The target is a phage tail protein from Lactobacillaceae.

Target sequence: MTVKKATDKFEFGGLQLDLKLTGSSVLNIEKRLGKSMMSLFMSADGGMKLPPLNEMLIVLQGANQTHGITDDKIIKAFDKYYEAGNVPMDLFSVLTDLFQESGFFGKTDSASKTTTESEPTLDSEPANTDSKL

Starting antibody Fv, numbered sequentially along each chain: VH: QVQLVQSGAEVKKPGSSVKVSCKASGGFLINTAFSWVRQAPGQGLEYLGYIYFAVGYTNYNEKFKGRVTITADKSTSTAYMELSSLRSEDTAVYYCARVDYRYLRPYYSSYVWGQGTMVTVSS VL: DVVMTQSPLSLPVTLGQPASISCRSSQSLPSVRPNRGLNWFQQRPGQSPRRLIYKVSNRASGVPDRFSGSGSGTDFTLKISRVEAEDVGVYYCMQDYYYPYTFGQGTKLEIK

Backbone model:
């Protein structure tokens, strides 16, 4: 039985990133964000939002499996990415592809009888003050 | 599958405005974009701008900045392009195109065009 | 703006023969991005355009394998290995790497 490929390749401003959302990467990302990853895309009233750039860069850095990619390198790479004509919305689209491929948006089983009145159970946490992002 | 239906042809006088609609069938991804492209009679294609439908982020070709406005109405699944201060050289077929970007899975990206809307500007 | 220059602008071809269309950009188009780069569109007479090729060399869904794209940097090519009657129309290259996105002038393919 073969296992699916573990990472997605993404060239980002001269960096060669290997992207994968694992349980541990999600936990670390959420600690840095101070909030759930679901809340990046949704306001409290259920509308959709473009996340702030620094939050998207935190997710990108945290999802990367390539060693030695620091916050400083991600920031410098974004400058090159932007100068090449990309905008924050383009990075957002990369991240949403990653979330969809990882099943993060909820392929939780087909129990369609579940009542959908509640907010997600994930909590926001304070942002890490050590972060450059 | 995904179909885009645009509003009907319009005849306009110079100095007026036109608003073209583009109604999409099917569901949207969070990163679904609608692009607007025009084609003057016997001429090539010219890019006007785009909107990310769900979040309302827009970007315009600087050539048209100040005259073009692109909007989205999620309740009716409709994108709009409005061009103001019309001139005779704005006579063209105006196309909308739905783009579903898959940056990590490019084979699954799609680019679907509407049927076009003829806008004629004459005095 | 990135200027896209196509040649030839008019291309008469005998049925069953190959056709080749060139597209040159005024600045290099890096090939590393997953969904951005050089695209080819076909517009049959009286129809809306459709995408044939994305990211230089990838055929869009439903496009026959007689269409192929190649190139890098500033020079790109669309090839049709054997032209069929349904291939009549205008072919546009389009770059979506640098904003604003820009099209070539178009190449009208006709059966002679």
């Amino acid at each position: 039985m073969t296992v699916k490929k573990a990472t997605d390749k993404f060239e980002f401003g001269g960096l060669q990133l290997d992207l994968k959302l694992t349980g541990s990467s999600v936990l670390n990302i959420e600690k840095r964000l101070g909030k759930s990853m679901m809340s990046l895309f949704m306001s409290a009233d259920g509308g959709m939002k473009l996340p702030p750039l620094n939050e998207m860069l935190i997710v990108l850095q945290g999802a990367n499996q390539t060693h030695g990619i620091t916050d400083d390198k991600i920031i410098k790479a974004f400058d090159k990415y932007y100068e090449a004509g990309n905008v924050p919305m383009d990075l957002f689209s990369v991240l949403t592809d990653l979330f969809q491929e990882s099943g993060f948006f909820g392929k939780t089983d087909s129990a369609s009888k579940t009542t959908t009145e509640s907010e997600p159970t994930l909590d926001s946490e304070p942002a890490n003050t050590d972060s450059k992002l | 599958q995904v179909q885009l239906v645009q509003s009907g042809a319009e005849v306009k006088k110079p100095g007026s405005s036109v608003k073209v609609s583009c109604k999409a069938s099917g569901g949207f991804l969070i990163n679904t974009a609608f692009s607007w492209v025009r084609q003057a009679p016997g001429q090539g294609l010219e890019y006007l701008g785009y909107i990310y439908f769900a979040v309302g982020y827009t970007n315009y070709n600087e050539k048209f900045k100040g005259r073009v406005t692109i909007t989205a109405d999620k309740s009716t699944s409709t994108a709009y392009m409005e061009l103001s201060s019309l001139r005779s050289e704005d006579t063209a077929v105006y196309y909308c195109a739905r783009v579903d970007y898959r940056y990590l899975r490019p084979y699954y990206s799609s680019y679907v065009w509407g049927q076009g809307t003829m806008v004629t500007v004459s005095s | 703006d990135v200027v896209m220059t196509q040649s030839p602008l008019s291309l008469p071809v005998t049925l069953g023969q190959p056709a080749s269309i060139s597209c040159r950009s005024s600045q290099s188009l890096p090939s590393v991005r997953p969904n951005r780069g050089l695209n080819w569109f076909q517009q049959r007479p009286g129809q809306s355009p459709r995408r044939l090729i994305y990211k230089v060399s990838n055929r869009a869904s439903g496009v026959p394998d007689r269409f192929s794209g190649s190139g890098s940097g500033t020079d790109f090519t669309l090839k049709i290995s054997r032209v069929e009657a349904e291939d009549v129309g205008v072919y546009y290259c389009m770059q979506d790497y640098y904003y604003p996105y820009t099209f070539g002038q178009g190449t009208k393919l006709e059966i002679k």

All structures and changes in binding described here are computed predictions, not measurements.

What does heavy-chain Y52→E + light-chain Y97→V do to the starting design, the first incumbent?

Prediction: The pair is predicted to impair binding and is dropped. Heavy-chain Y52 rests against target M89, while light-chain Y97 only grazes target A84 and G85. The variant cannot be placed reliably, so its contacts are unknown. A charged glutamate is plausibly a poor partner for a hydrophobic methionine, though either mutation could be responsible.

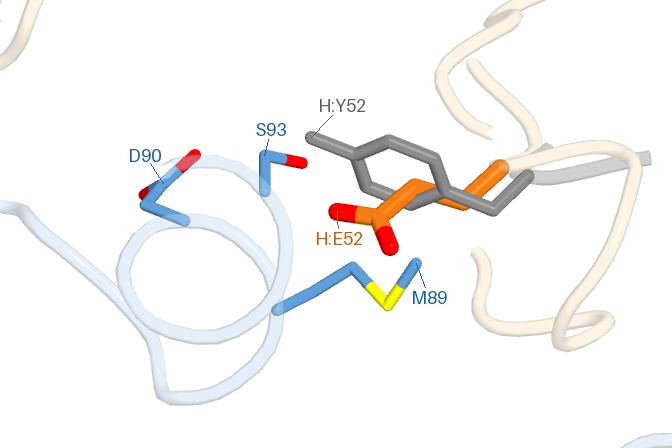
Heavy-chain Y52→E is overlaid on the earlier pose near target M89, D90 and S93, with the old side chain gray, the new one orange and target residues blue. These views use one predicted model apiece and draw its polar contacts as dashes; a bond that most other predictions lack is treated as absent in the text.

How does heavy-chain V55→T + Y103→D compare with the incumbent?

Prediction: Modelled binding is impaired, and the starting design stays. Heavy-chain V55 touches target M48, K49 and M89. Heavy-chain Y103 lies against target S93 and V94, hydrogen-bonds to D90 and makes a backbone hydrogen bond to D97. No dependable pose emerges for the variant. An aspartate may be repelled by those two target acids, and threonine adds polarity to a largely hydrophobic contact.

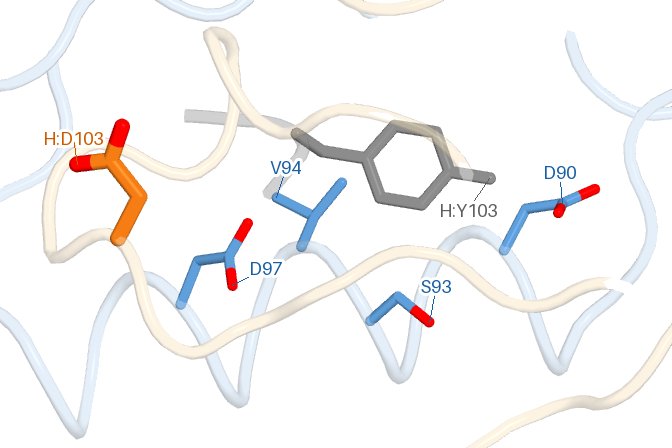
Heavy-chain Y103→D is overlaid on the earlier pose beside target D90, S93, V94 and D97.

What follows from heavy-chain N31→L + light-chain R36→N?

Prediction: These mutations are expected to impair binding, so neither is kept. In the incumbent, heavy-chain N31 sits against target S93, and light-chain R36 forms a salt bridge with target D90. The variant's placement is uncertain, but asparagine cannot supply the charge for that bridge, and leucine offers no polar group to the serine.

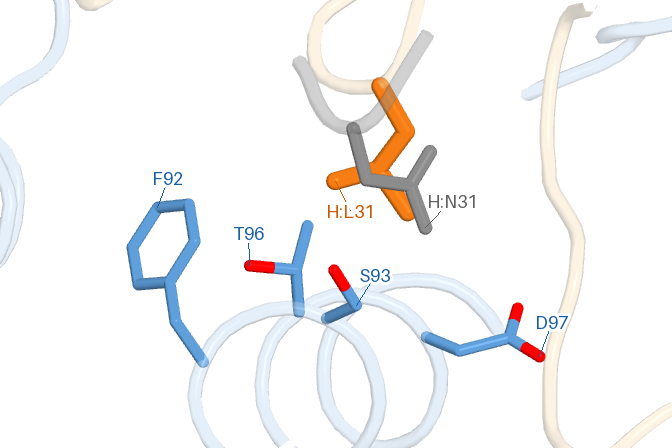
Heavy-chain N31→L appears with target F92, S93, T96 and D97.

And if the pair is heavy-chain N31→L + light-chain R36→Y?

Prediction: This too is predicted to impair binding and is discarded, again without a trustworthy pose. Tyrosine, like asparagine, removes the positive charge facing target D90. Because both rounds also carry heavy-chain N31→L, they cannot separate the cost of the lost charge from that of the leucine.

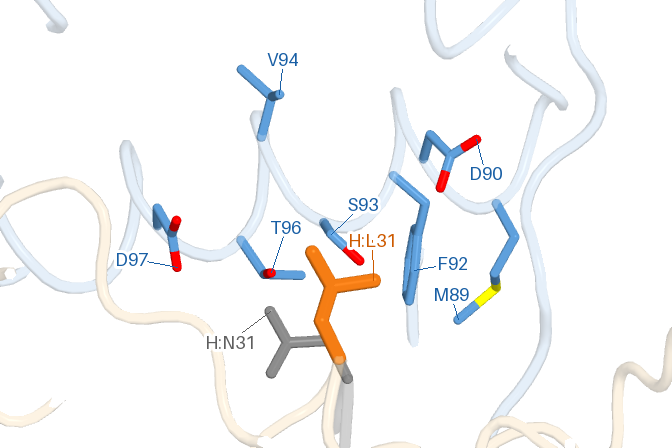
Heavy-chain N31→L is superimposed on the earlier pose among target residues including D90, F92, S93 and T96.

What is the effect of light-chain Y98→L alone?

Prediction: Computed binding is about the same, and the incumbent stands. The tyrosine, in CDR-L3, leans on target A84, whereas leucine finds no lasting partner. The pose shifts, bringing heavy-chain R105 near the like-charged target K5. The A84 contact appears to contribute little.

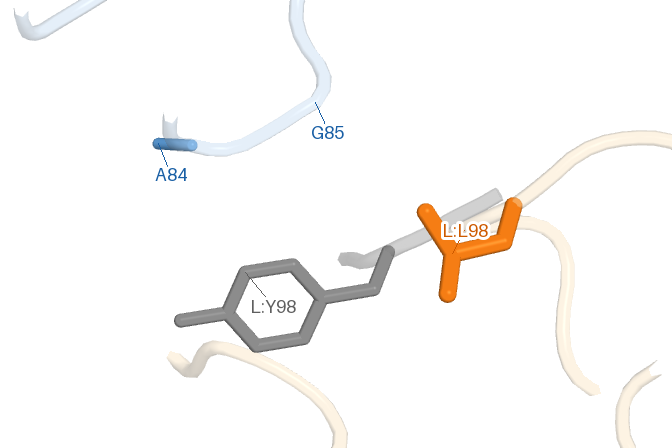
Light-chain Y98→L is shown beside target A84 and G85.

How does the design respond to heavy-chain Y103→P + light-chain N35→P?

Prediction: The two prolines are predicted to improve binding and enter the incumbent. In CDR-H3, heavy-chain P103 fits against target S93, V94 and D97, giving up the tyrosine's hydrogen bonds to D90 and D97 as the pose shifts. Light-chain position 35 has no stable target contact before or after. The contacts alone do not explain the gain; either proline may restrain its loop in a useful shape.

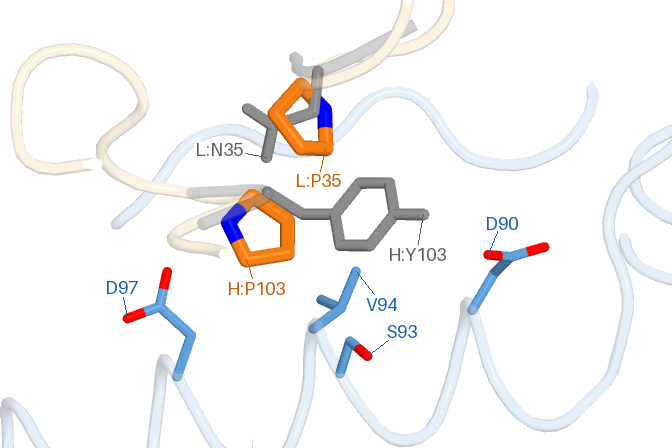
The close-up of heavy-chain Y103→P + light-chain N35→P includes target D90, S93, V94 and D97.

What happens with heavy-chain Y52→F + light-chain R33→K?

Prediction: Binding is expected to stay about level, and the pair is not adopted. Phenylalanine meets target M89 as tyrosine does, and lysine brushes target A84 and N86 as arginine does. This suggests that the hydroxyl of heavy-chain Y52 is dispensable, with the ring supplying the methionine contact.

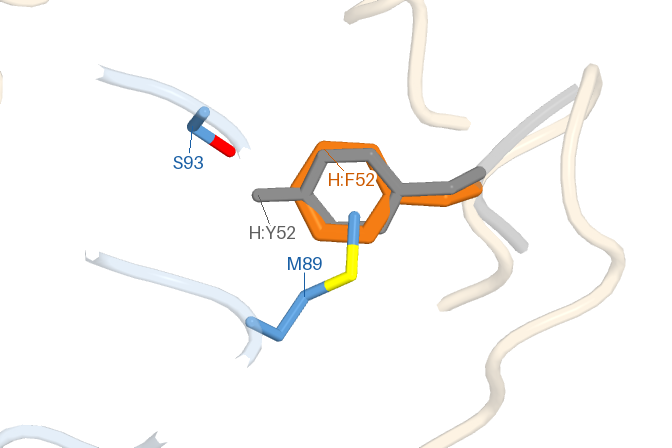
Heavy-chain Y52→F is drawn with target M89 and S93.

Where does heavy-chain I30→L + light-chain R36→K leave the design?

Prediction: Modelled binding improves, and both mutations carry forward. Heavy-chain L30 retains the isoleucine's contacts with target M48, T96 and F105 but loses F92. Light-chain K36 preserves the salt bridge to target D90. The pose adjusts, taking heavy-chain V55 off target M89. Lost contacts hardly explain a gain, but one or both new side chains may offer similar chemistry in a better-fitting shape.

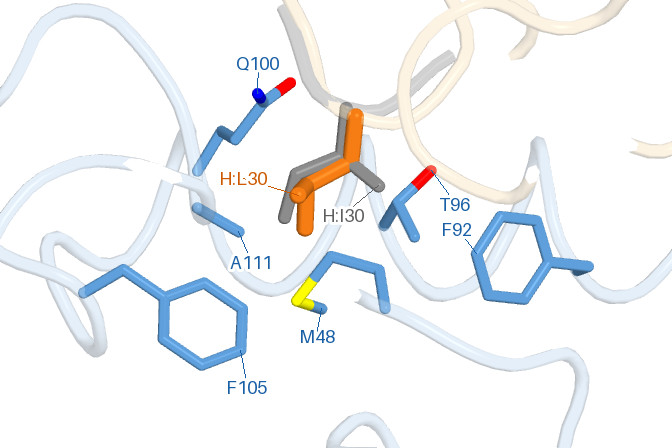
Heavy-chain I30→L is shown among target residues including M48, F92, T96 and F105.

What does heavy-chain F28→R + light-chain Y98→V change?

Prediction: Little changes in predicted binding, so the incumbent remains. Heavy-chain F28 skims target S110, while arginine has no persistent partner; light-chain position 98 now has none with either residue. In the shifted pose, heavy-chain A54 gains a backbone-to-backbone hydrogen bond with target M48, and heavy-chain L29 leaves target Q100. These changes may offset each other.

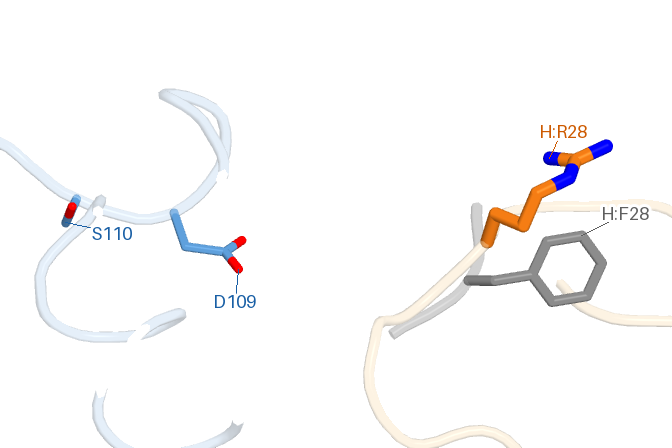
Heavy-chain F28→R appears near target D109 and S110.

How does heavy-chain Y108→K fare on its own?

Prediction: It is predicted to improve binding and joins the incumbent. The CDR-H3 tyrosine makes no sustained target contact, whereas lysine just reaches target E101. The pose moves, and heavy-chain A54 loses its packing against target M48. Attraction to the acidic surface is a reasonable explanation, although no salt bridge from the lysine appears in this round.

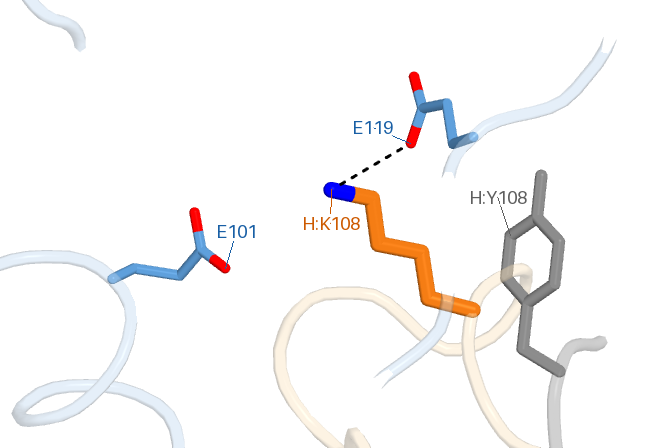
Heavy-chain Y108→K is pictured with target E101 and E119.

What comes of light-chain P34→D?

Prediction: Computed binding is essentially unchanged, and proline stays. Its faint contact with target N86 disappears with aspartate. As the pose shifts, heavy-chain N31 gains a hydrogen bond to target S93 and loses one to T96. The mutated CDR-L1 position seems peripheral to the interface.

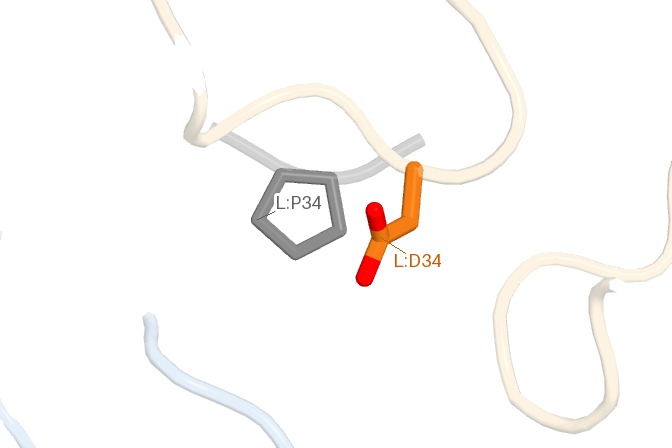
Light-chain P34→D is shown with no target residue close enough to draw.

What is the result of heavy-chain N31→F + Y52→W?

Prediction: The combination is predicted to impair binding severely and is rejected. Heavy-chain N31 lies against target F92 and S93, hydrogen-bonding to the S93 backbone and to T96. Phenylalanine instead contacts target F41, M48, L50 and F92. Tryptophan keeps target M89 and adds packing and a hydrogen bond with D90. These contacts belong to a different pose, however, suggesting that one or both larger side chains cannot fit the incumbent's arrangement.

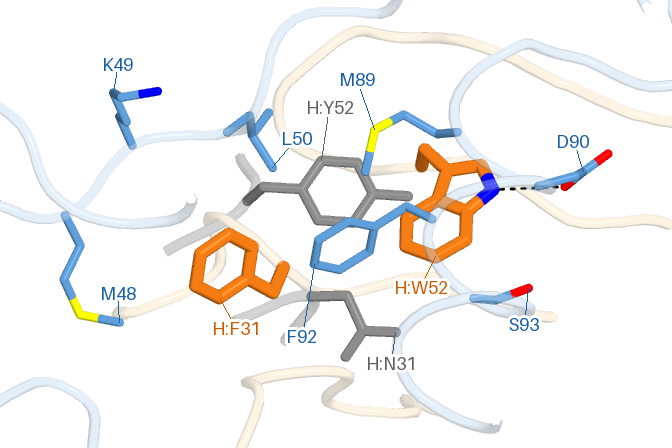
Heavy-chain N31→F + Y52→W is drawn with target residues including M48, L50, M89, D90 and F92.

How does heavy-chain G27→Y + A54→Y affect the design?

Prediction: An improvement in binding is predicted, and this variant becomes the incumbent. Where heavy-chain A54 only grazes target M48, Y54 nestles against it and forms a backbone-to-backbone hydrogen bond. Heavy-chain position 27 has no stable contact either way. The pose shifts so that heavy-chain K74 meets target G47, while heavy-chain N31 loses its hydrogen bond to target T96. Closer engagement of the target's M48 loop may explain the gain, but neither mutation is tested alone.

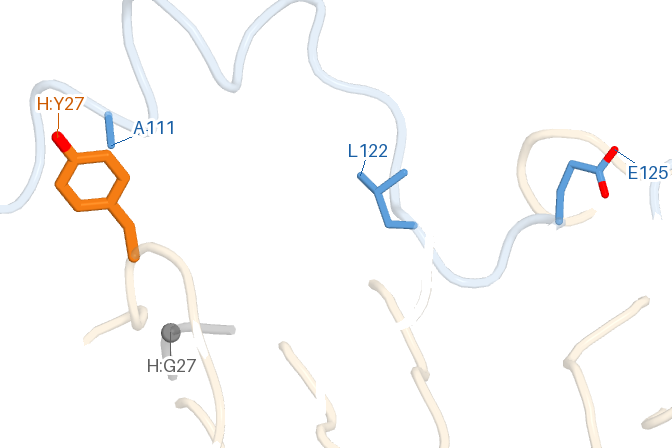
Heavy-chain G27→Y appears with target A111, L122 and E125.

What happens when the incumbent receives heavy-chain Y54→R + Y57→S?

Prediction: The pair is expected to impair binding, so both tyrosines stay. Arginine retains the packing and backbone bond with target M48 and adds contact with target T108, including a hydrogen bond. Serine merely brushes target M89, whereas heavy-chain Y57 covers both L50 and M89. The shifted pose also gives heavy-chain K108 a salt bridge to target E101. The new polar contacts apparently fail to compensate for removing the rings, though the loss cannot be assigned to one position.

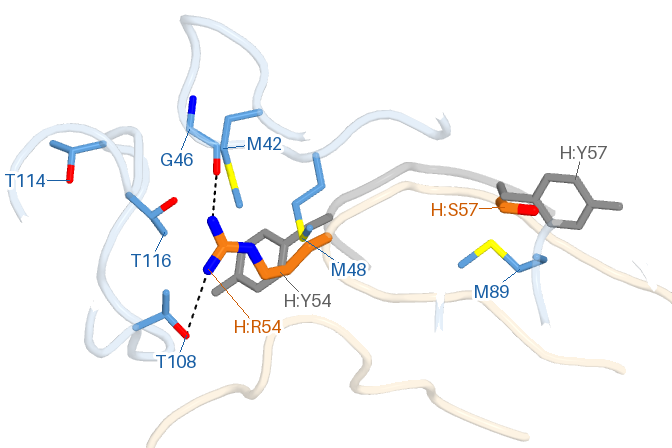
Heavy-chain Y54→R + Y57→S is shown with target residues including M48, M89 and T108.

What does light-chain Y97→Q do?

Prediction: Modelled binding holds roughly steady, and the mutation is not retained. The tyrosine has no lasting target contact in the incumbent, while glutamine hydrogen-bonds to the backbone of target A84 in a shifted pose. Such a bond may do little more than replace one with water.

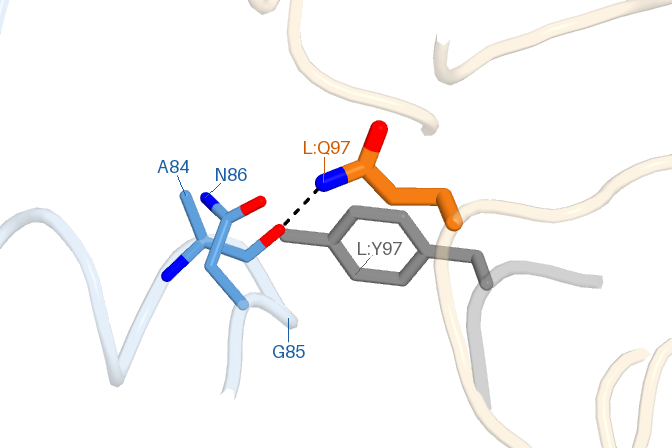
Light-chain Y97→Q is drawn beside target A84, G85 and N86.

The best design overall carries heavy-chain G27→Y + I30→L + A54→Y + Y103→P + Y108→K and light-chain N35→P + R36→K. Together these are predicted to improve binding greatly over the start, with a confidently modelled interface.

Its sequence is: VH: QVQLVQSGAEVKKPGSSVKVSCKASGYFLLNTAFSWVRQAPGQGLEYLGYIYFYVGYTNYNEKFKGRVTITADKSTSTAYMELSSLRSEDTAVYYCARVDYRPLRPYKSSYVWGQGTMVTVSS VL: DVVMTQSPLSLPVTLGQPASISCRSSQSLPSVRPPKGLNWFQQRPGQSPRRLIYKVSNRASGVPDRFSGSGSGTDFTLKISRVEAEDVGVYYCMQDYYYPYTFGQGTKLEIK

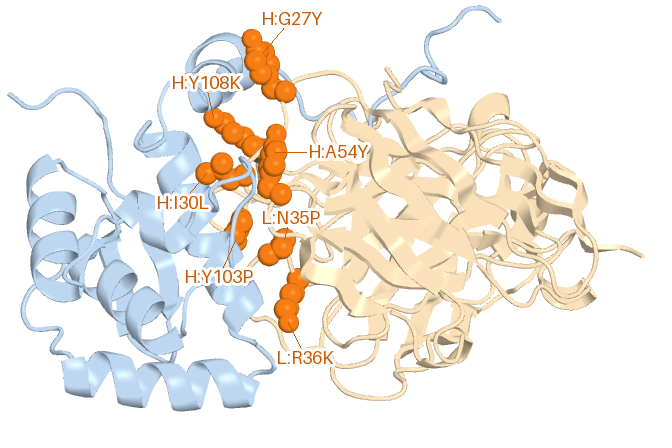
The whole final complex shows the target in pale blue and the binder in pale orange, with side chains that differ from the start as orange spheres.

The predictions favor a binder that covers the target's hydrophobic surface with its heavy chain. Heavy-chain L30 meets target M48, T96 and F105, and heavy-chain V55 meets target M48, K49, L50 and F92. Aromatic rings at heavy-chain 52, 54 and 57 cover target M48, L50 and M89, with phenylalanine tolerated at 52. In CDR-H3, P103 and L104 lie against the target helix around V94 and D97, and the leucine also reaches target F10, L19 and L98.

They also favor positive charges facing the target's acids. Heavy-chain R102 and R105 between them pair with target D8, D97 and E101, with heavy-chain K108 near E101. Light-chain K36 pairs with target D90, and light-chain R51 with target D123. Of these, only heavy-chain 108 and light-chain 36 are varied, so the case for the others rests on modelled contacts, as it does for heavy-chain L104. The mutations tried at heavy-chain 28 and light-chain 33, 34 and 98 make little predicted difference.

The cautions all come from paired mutations. With that limit, the predictions disfavor acids at heavy-chain 52 or 103, an uncharged residue at light-chain 36, larger hydrophobic residues in place of heavy-chain N31, tryptophan at heavy-chain 52, and trading the rings at heavy-chain 54 and 57 for charged or small polar side chains.